# A nanobody against a fimbrial subunit, residue by residue

The target was a putative minor fimbrial subunit from Enterobacteriaceae: MGYRLSCNGRVSDYLKLQIQGNAVTINGESVLQTDVDGLGIRLQTATDGALVSPGNTQWLSFQYSGGSGPAIEAIPVKDNGVTLTGGAFNAGATLVVDYQ

The starting binder was a 124-residue nanobody: QVQLVESGGGSVQAGGSLRLSCAASGSTYSLIVKAWFRQAPGKGREGVAVIAFSTYYADAVKGRFTISQDNAKNTLYLQMNSLKPEDTAMYYCAASNRFTFGNLLDNPGLYQYWGQGTQVTVSS

Predicted complex (target, then binder):
């Protein structure tokens, strides 16, 4: 139930993930675009804050062991001079997982 | 700061329907996992439905409950149909800025923000 991966048959525990979505550059980093101009969502690994760039060309490799994989954090980021008024965001993204 | 406020609970006869709402306010931009949990008296809090990259449901509610969200209103919904007495519980809205693999419904500790709950009572 939920986002559990099954590695039956022991093909490989070594996987890769990709977050597919529209990207924008904010403060020099490729982050997930939102419907609010100047506001993006920085996706990062929870363990070390490493950037997970959205798109279809970059992959994050990991080892899936015991039903665990990397945790992905979302952090809002904005351009300087952008005024945030609060409210809903809409950012379409797809999680893709494959064997390395 | 994120605040979650549930509404729409109440009493209903078995077979009836209710729609729960969870209004979110504050710094909601990074809430990438949102869920409904419930807790019956004397029991632990159990996951009901989650929406993240896709939707997932507890087996006990599949086909009867539907999670959805309205981004323009910053509101999460739970449509509950064909209600049974065993659905009686306090229902909680929960959210997190963190996604992880595994069963997001079995681990309430993954959720950073919680509402106060809304009571649902289903009588026979």
């Amino acid at each position: 139930m939920g986002y559990r991966l099954s590695c039956n048959g022991r093909v490989s525990d070594y996987l890769k993930l990709q977050i597919q979505g529209n990207a924008v550059t904010i403060n020099g980093e490729s982050v997930l675009q939102t419907d609010v101009d100047g506001l993006g969502i920085r996706l990062q690994t929870a363990t070390d804050g490493a950037l997970v760039s959205p798109g279809n060309t970059q992959w994050l490799s990991f080892q899936y062991s015991g039903g665990s994989g990397p945790a992905i954090e979302a952090i809002p980021v904005k351009d300087n001079g952008v005024t945030l008024t609060g409210g809903a965001f809409n950012a379409g993204a797809t999680l893709v997982v494959d064997y390395q | 700061q994120v605040q979650l406020v549930e509404s729409g609970g109440g009493s209903v006869q078995a077979g009836g329907s209710l729609r729960l709402s969870c209004a979110a306010s504050g710094s909601t931009y990074s809430l990438i996992v949102k869920a409904w949990f419930r807790q019956a008296p004397g029991k632990g809090r159990e996951g009901v439905a989650v929406i993240a990259f896709s939707t997932y449901y507890a087996d006990a509610v599949k086909g009867r409950f539907t999670i959805s969200q309205d981004n323009a209103k910053n509101t999460l919904y739970l449509q509950m149909n064909s209600l049974k007495p065993e659905d009686t519980a306090m229902y909680y809205c929960a959210a997190s800025n963190r996604f992880t693999f595994g069963n997001l419904l079995d681990n309430p500790g993954l959720y950073q923000y919680w509402g106060q709950g809304t009571q649902v009572t289903v009588s026979s």

The site combined hydrophobic target strands, including Ile19, Phe62, Ile72, Leu95 and Val97, with glycine-rich loops around Gly67 and Gly86. All three nanobody binding loops, CDR1 to CDR3, reached the target. Numbering runs sequentially along each chain rather than following an antibody scheme. Every structure and binding outcome here was computed, not measured.

## Around the target's N-terminus

The predicted grip of the T100S+N103L candidate neither tightened nor loosened appreciably. Binder Ser100 kept threonine's contact with target Ala71, while Leu103 gave up target Met1 and only grazed Arg4. The starting design remained the running best.

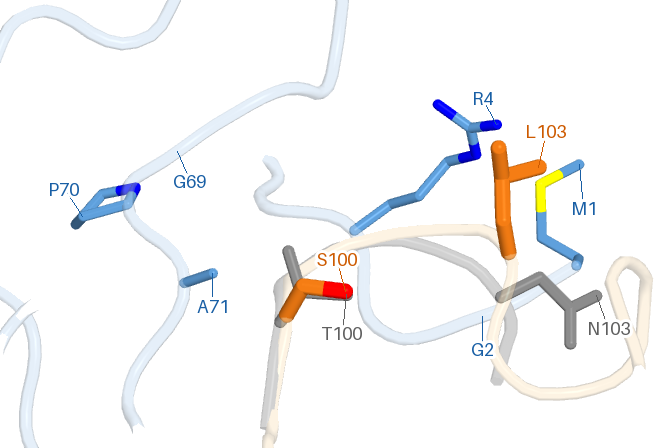
T100S+N103L near target Met1, Arg4 and Ala71, with old side chains gray, new ones orange and target residues blue. The close-ups each come from a single predicted structure, whose polar contacts are dashed; the discussion ignores those that don't recur across predictions.

The binder carrying Y56R underperformed the running best in predicted binding. Its tyrosine had rested against target Gly2 and Tyr3, perhaps a better setting for a ring than a flexible cation, though the mutant could not be placed reliably.

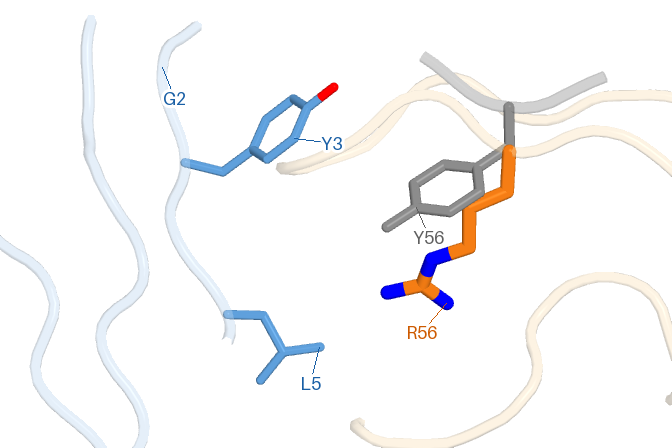
Y56R beside target Gly2, Tyr3 and Leu5.

Bearing S30G+G102N, the binder was predicted to bind more strongly and became the running best. Its Gly30 only brushed the target near Ala74, where serine had packed. Asn102 traded glycine's backbone hydrogen bond with target Tyr3 for bonds to Tyr64 and the Gly67 backbone. An amide suits exposed loop backbone, but either mutation could have supplied the gain.

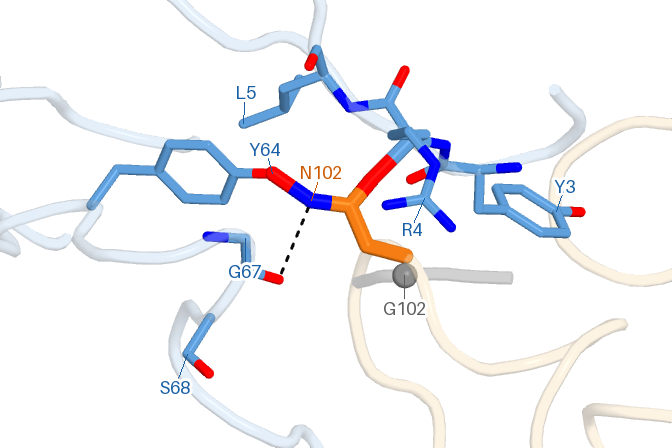
G102N among target Tyr3, Arg4, Tyr64 and Gly67.

## CDR3 and the strand at target Ala74

The N97R+R98K candidate was dropped, with far worse predicted binding. Binder Asn97 had hydrogen-bonded to the backbone of target Ala74, and Arg98 had formed a salt bridge with target Glu73. Lysine preserved the charge, yet no dependable binding geometry emerged.

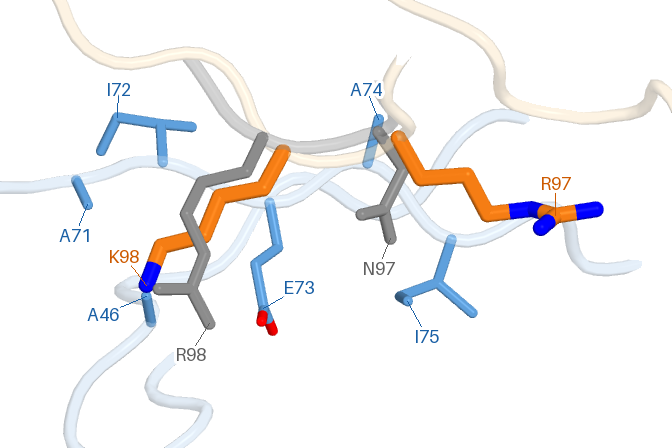
N97R+R98K laid onto the earlier design's pose, near target Glu73 and Ala74.

The calculations indicated that N97R alone strongly disfavored complex formation. The binder's position was again uncertain, so the loss did not require R98K. Arginine seemingly fitted poorly beside target Ala74 in this version of the binder.

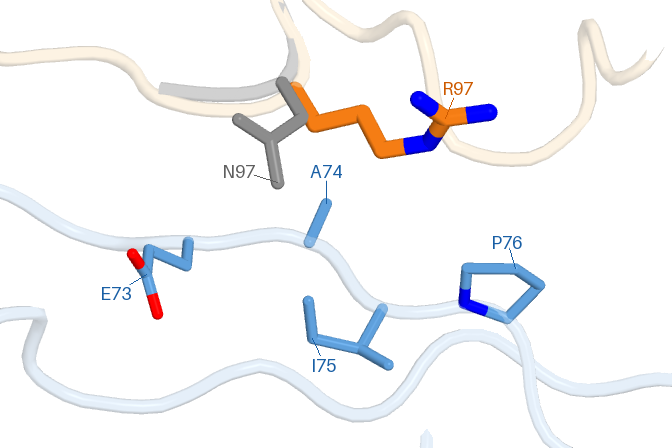
N97R beside target Glu73, Ala74 and Pro76.

Against the running best, V50R+N97E likely lost on binding, as modelled. Binder Glu97 touched target Pro76 but lacked asparagine's bonds to Ala74, while Arg50 hardly reached the target. The binder shifted, pulling its Tyr29 off target Pro76 and Phe89. Those losses may explain the decline.

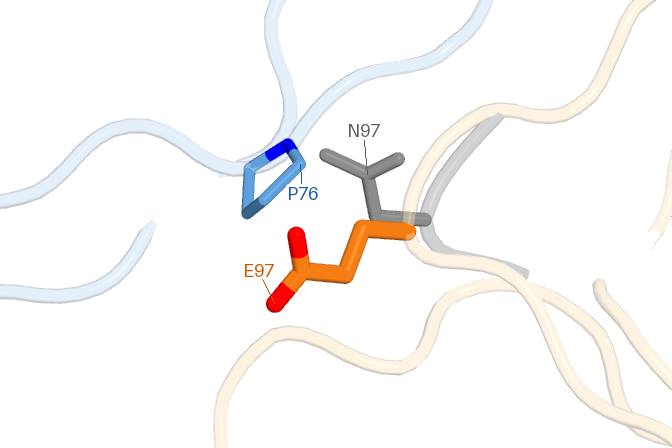
N97E near target Pro76, with the old binder laid onto the new pose.

The computed grip of the N97R+F101Y candidate loosened sharply. Binder Phe101 had nestled among target Phe62, Leu95 and Val97. With no trustworthy new structure, and N97R already harmful alone, the added hydroxyl could not be judged.

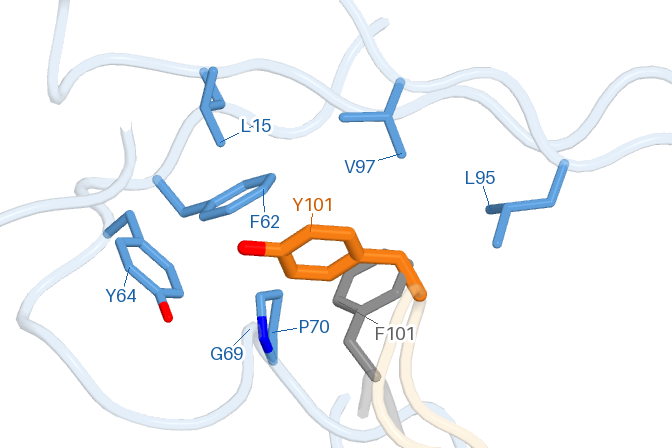
F101Y among target Phe62, Tyr64, Leu95 and Val97.

Carrying R98Q+N102R, the binder fell far below the running best in predicted binding. The mutations removed both the charge that paired with target Glu73 and the amide that bonded near target Tyr64 and Gly67. Either might have mattered, and the new contacts were unresolved.

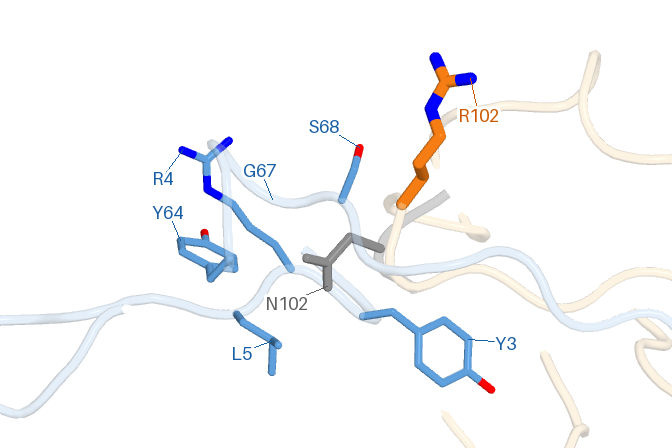
N102R near target Arg4, Tyr64 and Gly67.

## CDR2, the aromatic contacts and the target loops

With A52M+Y56I, the binder was predicted to bind more strongly, and both mutations were carried forward. Its Met52 merely skimmed target Leu95, and Ile56 made no lasting contact. The binder shifted, giving up CDR2's backbone hydrogen bonds to target Tyr3, while its Phe99 gained packing against target Ile19 and Ile72. The benefit may have come from this reseating of CDR3.

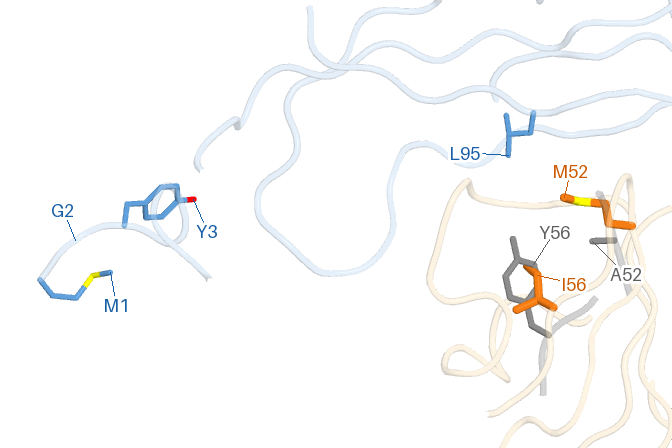
A52M+Y56I with target Gly2, Tyr3 and Leu95.

The F101N+N103D candidate was discarded for far worse computed binding. Binder Phe101 had lain against target Phe62, Tyr64 and Val97, and Asn103 had bonded to the target's Gly67 backbone. No clear pose resulted, but a small amide is probably a poor replacement for a ring on a greasy surface, and aspartate cannot donate asparagine's side-chain hydrogen bonds.

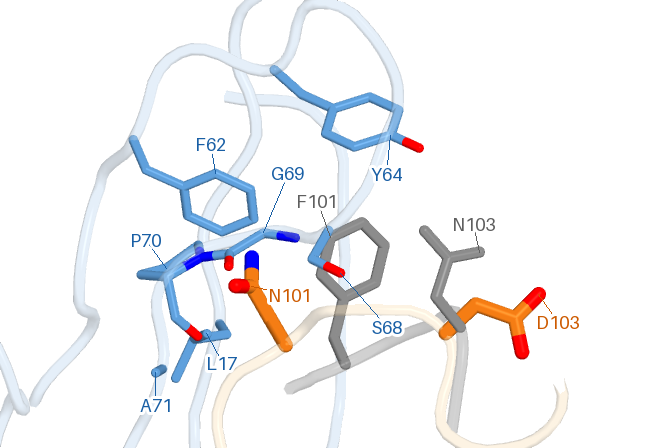
F101N+N103D laid onto the earlier design's pose, near target Phe62, Tyr64 and Ser68.

Calculations indicated that Y29H+N107Y heavily disfavored the complex. Binder Tyr29 had fitted among target Leu39, Pro76, Leu84 and Phe89, whereas Asn107 scarcely met target Ser68. The smaller, more polar histidine may have filled that pocket poorly, though the pairing and an uncertain structure left the cause open.

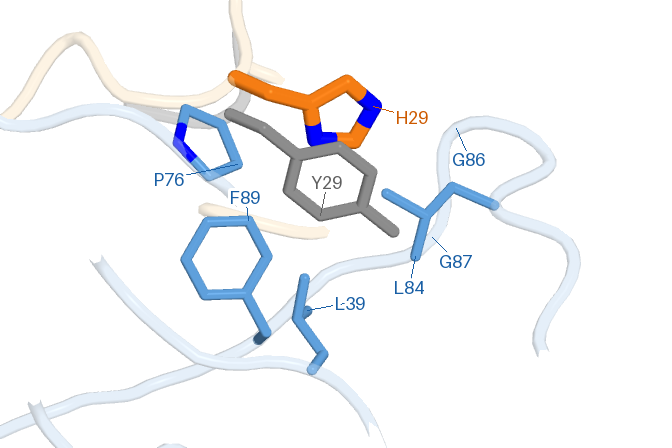
Y29H among target Leu39, Pro76, Leu84 and Phe89.

Against the running best, N102Y+N107I lost by a wide margin in predicted binding. Binder Tyr102 kept a hydrogen bond to target Gly67 but lost those to Tyr64 and Gly69, and Ile107 found no stable partner. The binder also moved, breaking its Asn103 bond to target Gly67. The bulky ring plausibly disturbed this polar network.

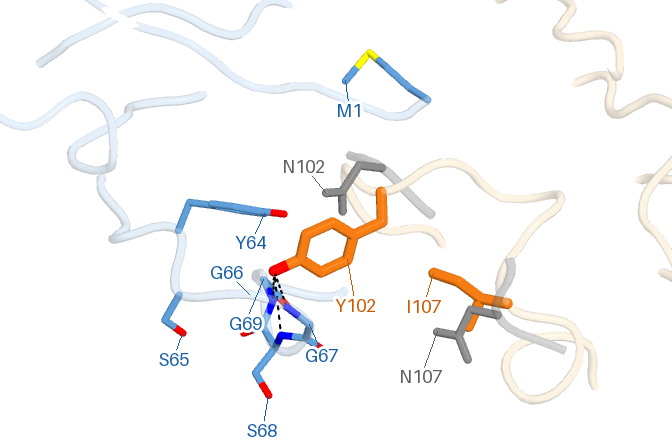
N102Y+N107I near target Tyr64, Gly67, Ser68 and Gly69.

The modelled grip of G30P+F53L was much looser. Binder Gly30 had sat close to target Pro76, and Phe53 against target Ala93. Proline restricts the backbone and leucine offers less flat surface, but without a credible pose neither explanation could be singled out.

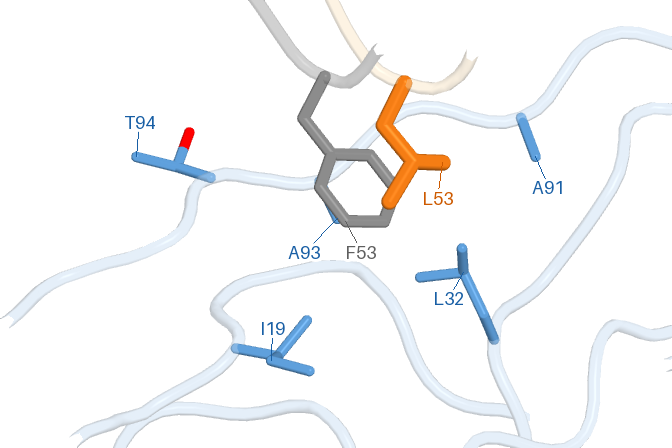
F53L near target Ile19, Leu32 and Ala93.

The binder carrying F99M greatly underperformed the running best in computed binding. Its Phe99 had pressed against target Ile19, Leu43 and Ile72 while pairing backbones with Ile72. Methionine is also hydrophobic, yet gave no well-defined complex, suggesting that the ring's size and rigidity mattered.

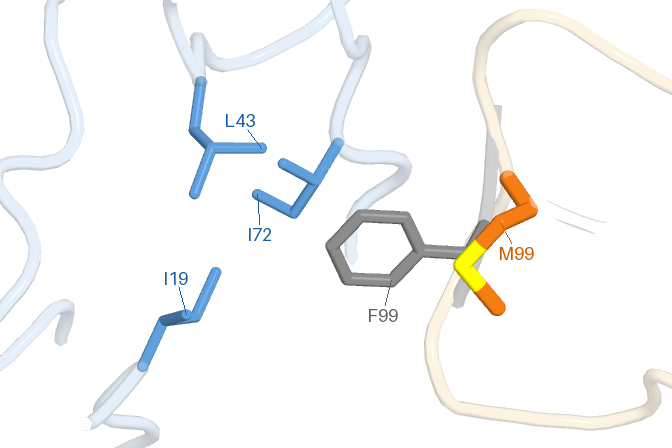
F99M laid onto the earlier design's pose, among target Ile19, Leu43 and Ile72.

## The patch at target Leu95 and the surrounding contacts

Bearing N97R+F101Y, now alongside Met52 and Ile56, the binder was predicted to bind more strongly and became the running best. Its Arg97 kept the backbone pairing with target Ala74, and Tyr101 lay against target Phe62, Gly69 and Val97, gaining Leu95 while losing Tyr64. The same pair had fared very badly before. The shift that accompanied the CDR2 mutations may have made room for it.

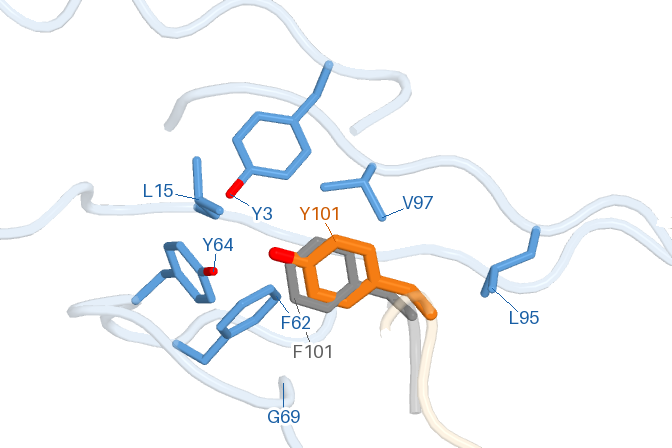
F101Y among target Phe62, Gly69, Leu95 and Val97.

The F53L+N102Y candidate was dropped, as it was expected to bind far worse. It replaced the ring on target Ala93 and the asparagine bonded to target Gly67 and Gly69, leaving the geometry in doubt. Both mutations had appeared in earlier losing pairs, but neither was tested alone.

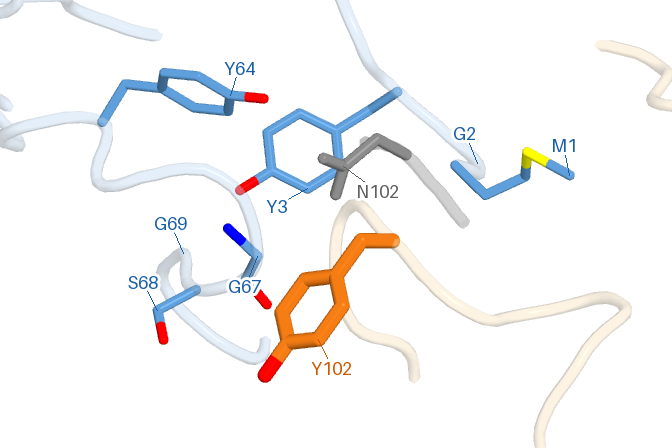
N102Y near target Tyr64, Gly67, Ser68 and Gly69.

In the calculations, R98G+Y101F strongly disfavored complex formation. Binder Arg98 had leaned on target Glu73, and Tyr101 on the Leu95 patch; their replacements could not be located with confidence. Glycine may have cost both contact and loop stiffness. Phe101 had served in earlier running bests, though never alongside Arg97, so the reversion may also have hurt.

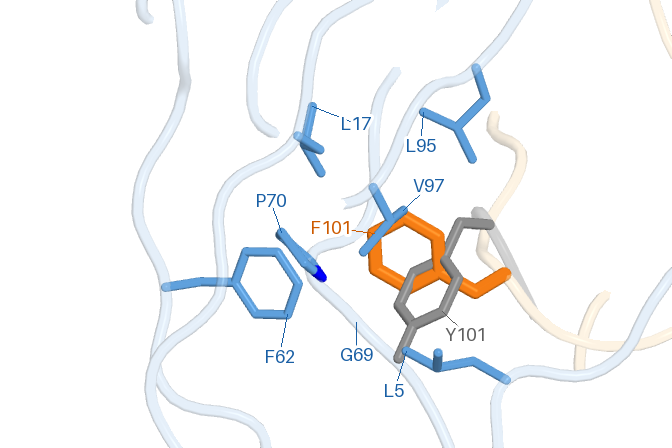
Y101F among target Phe62, Pro70, Leu95 and Val97.

Against the running best, G30R was predicted to lose heavily on binding. Binder Gly30 had lightly touched target Ile41, Ala74, Pro76 and Phe89. The mutant had no settled placement, and a long, charged side chain probably did not suit that nonpolar corner.

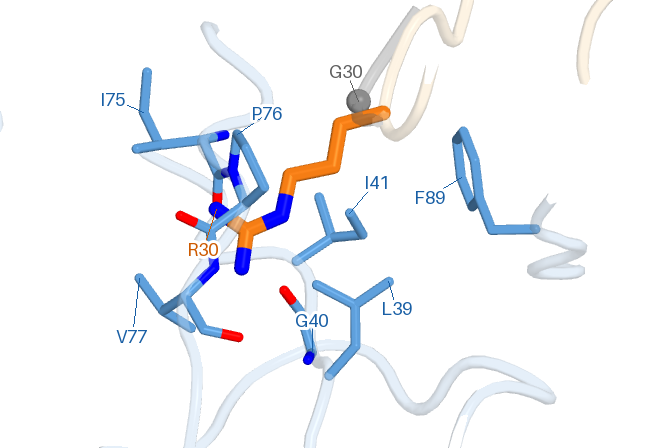
G30R laid onto the earlier design's pose, near target Ile41, Pro76 and Phe89.

The predicted grip of the M52L candidate tightened, and the mutation was kept. Methionine had grazed target Leu95, while leucine made no persistent contact. Elsewhere, binder Phe53, Asn74 and Phe99 gained contacts with target Leu32, Ala88 and Leu95 respectively, and binder Ile32 lost target Phe89. The benefit therefore appeared to be indirect.

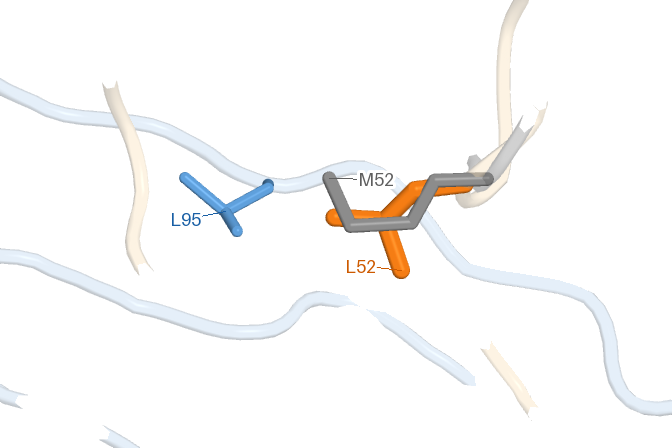
M52L beside target Leu95.

## The whole interface

The overall best design carried S30G+A52L+Y56I+N97R+F101Y+G102N and was predicted to bind far better than the start.

Its sequence was: QVQLVESGGGSVQAGGSLRLSCAASGSTYGLIVKAWFRQAPGKGREGVAVILFSTIYADAVKGRFTISQDNAKNTLYLQMNSLKPEDTAMYYCAASRRFTYNNLLDNPGLYQYWGQGTQVTVSS

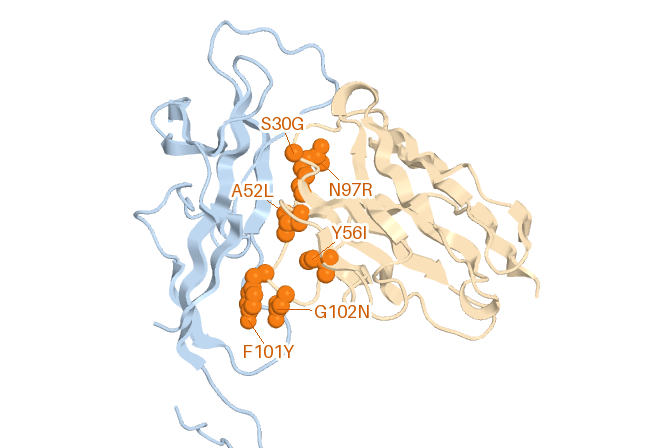
The final complex, with the target pale blue, the binder pale orange and side chains that differ from the start as orange spheres.

The predictions favored aromatic rings on the target's hydrophobic patches: binder Tyr29 by target Leu39 and Phe89, Phe53 by target Ala93, Phe99 by target Ile19 and Ile72, and Tyr101 by target Phe62 and Val97. Of these, only Phe99 was tested by a single mutation.

They also favored backbone pairing from binder positions 97 and 99 to target Ala74 and Ile72, and compact amides at binder 102 and 103 against the target's Gly67 loop. The best binder retained Arg98, with glycine at 30 and aliphatic residues at 52 and 56 that made no steady contact themselves.

The changes to avoid, by these predictions, were a bulky charge at binder 30, methionine at 99 and, on evidence from paired mutations, large residues at 102 or removal of the other interface rings. Arg97 was favored only together with Tyr101 and after CDR2 had changed, so a mutation rejected in one pose can deserve another test once the binder has moved.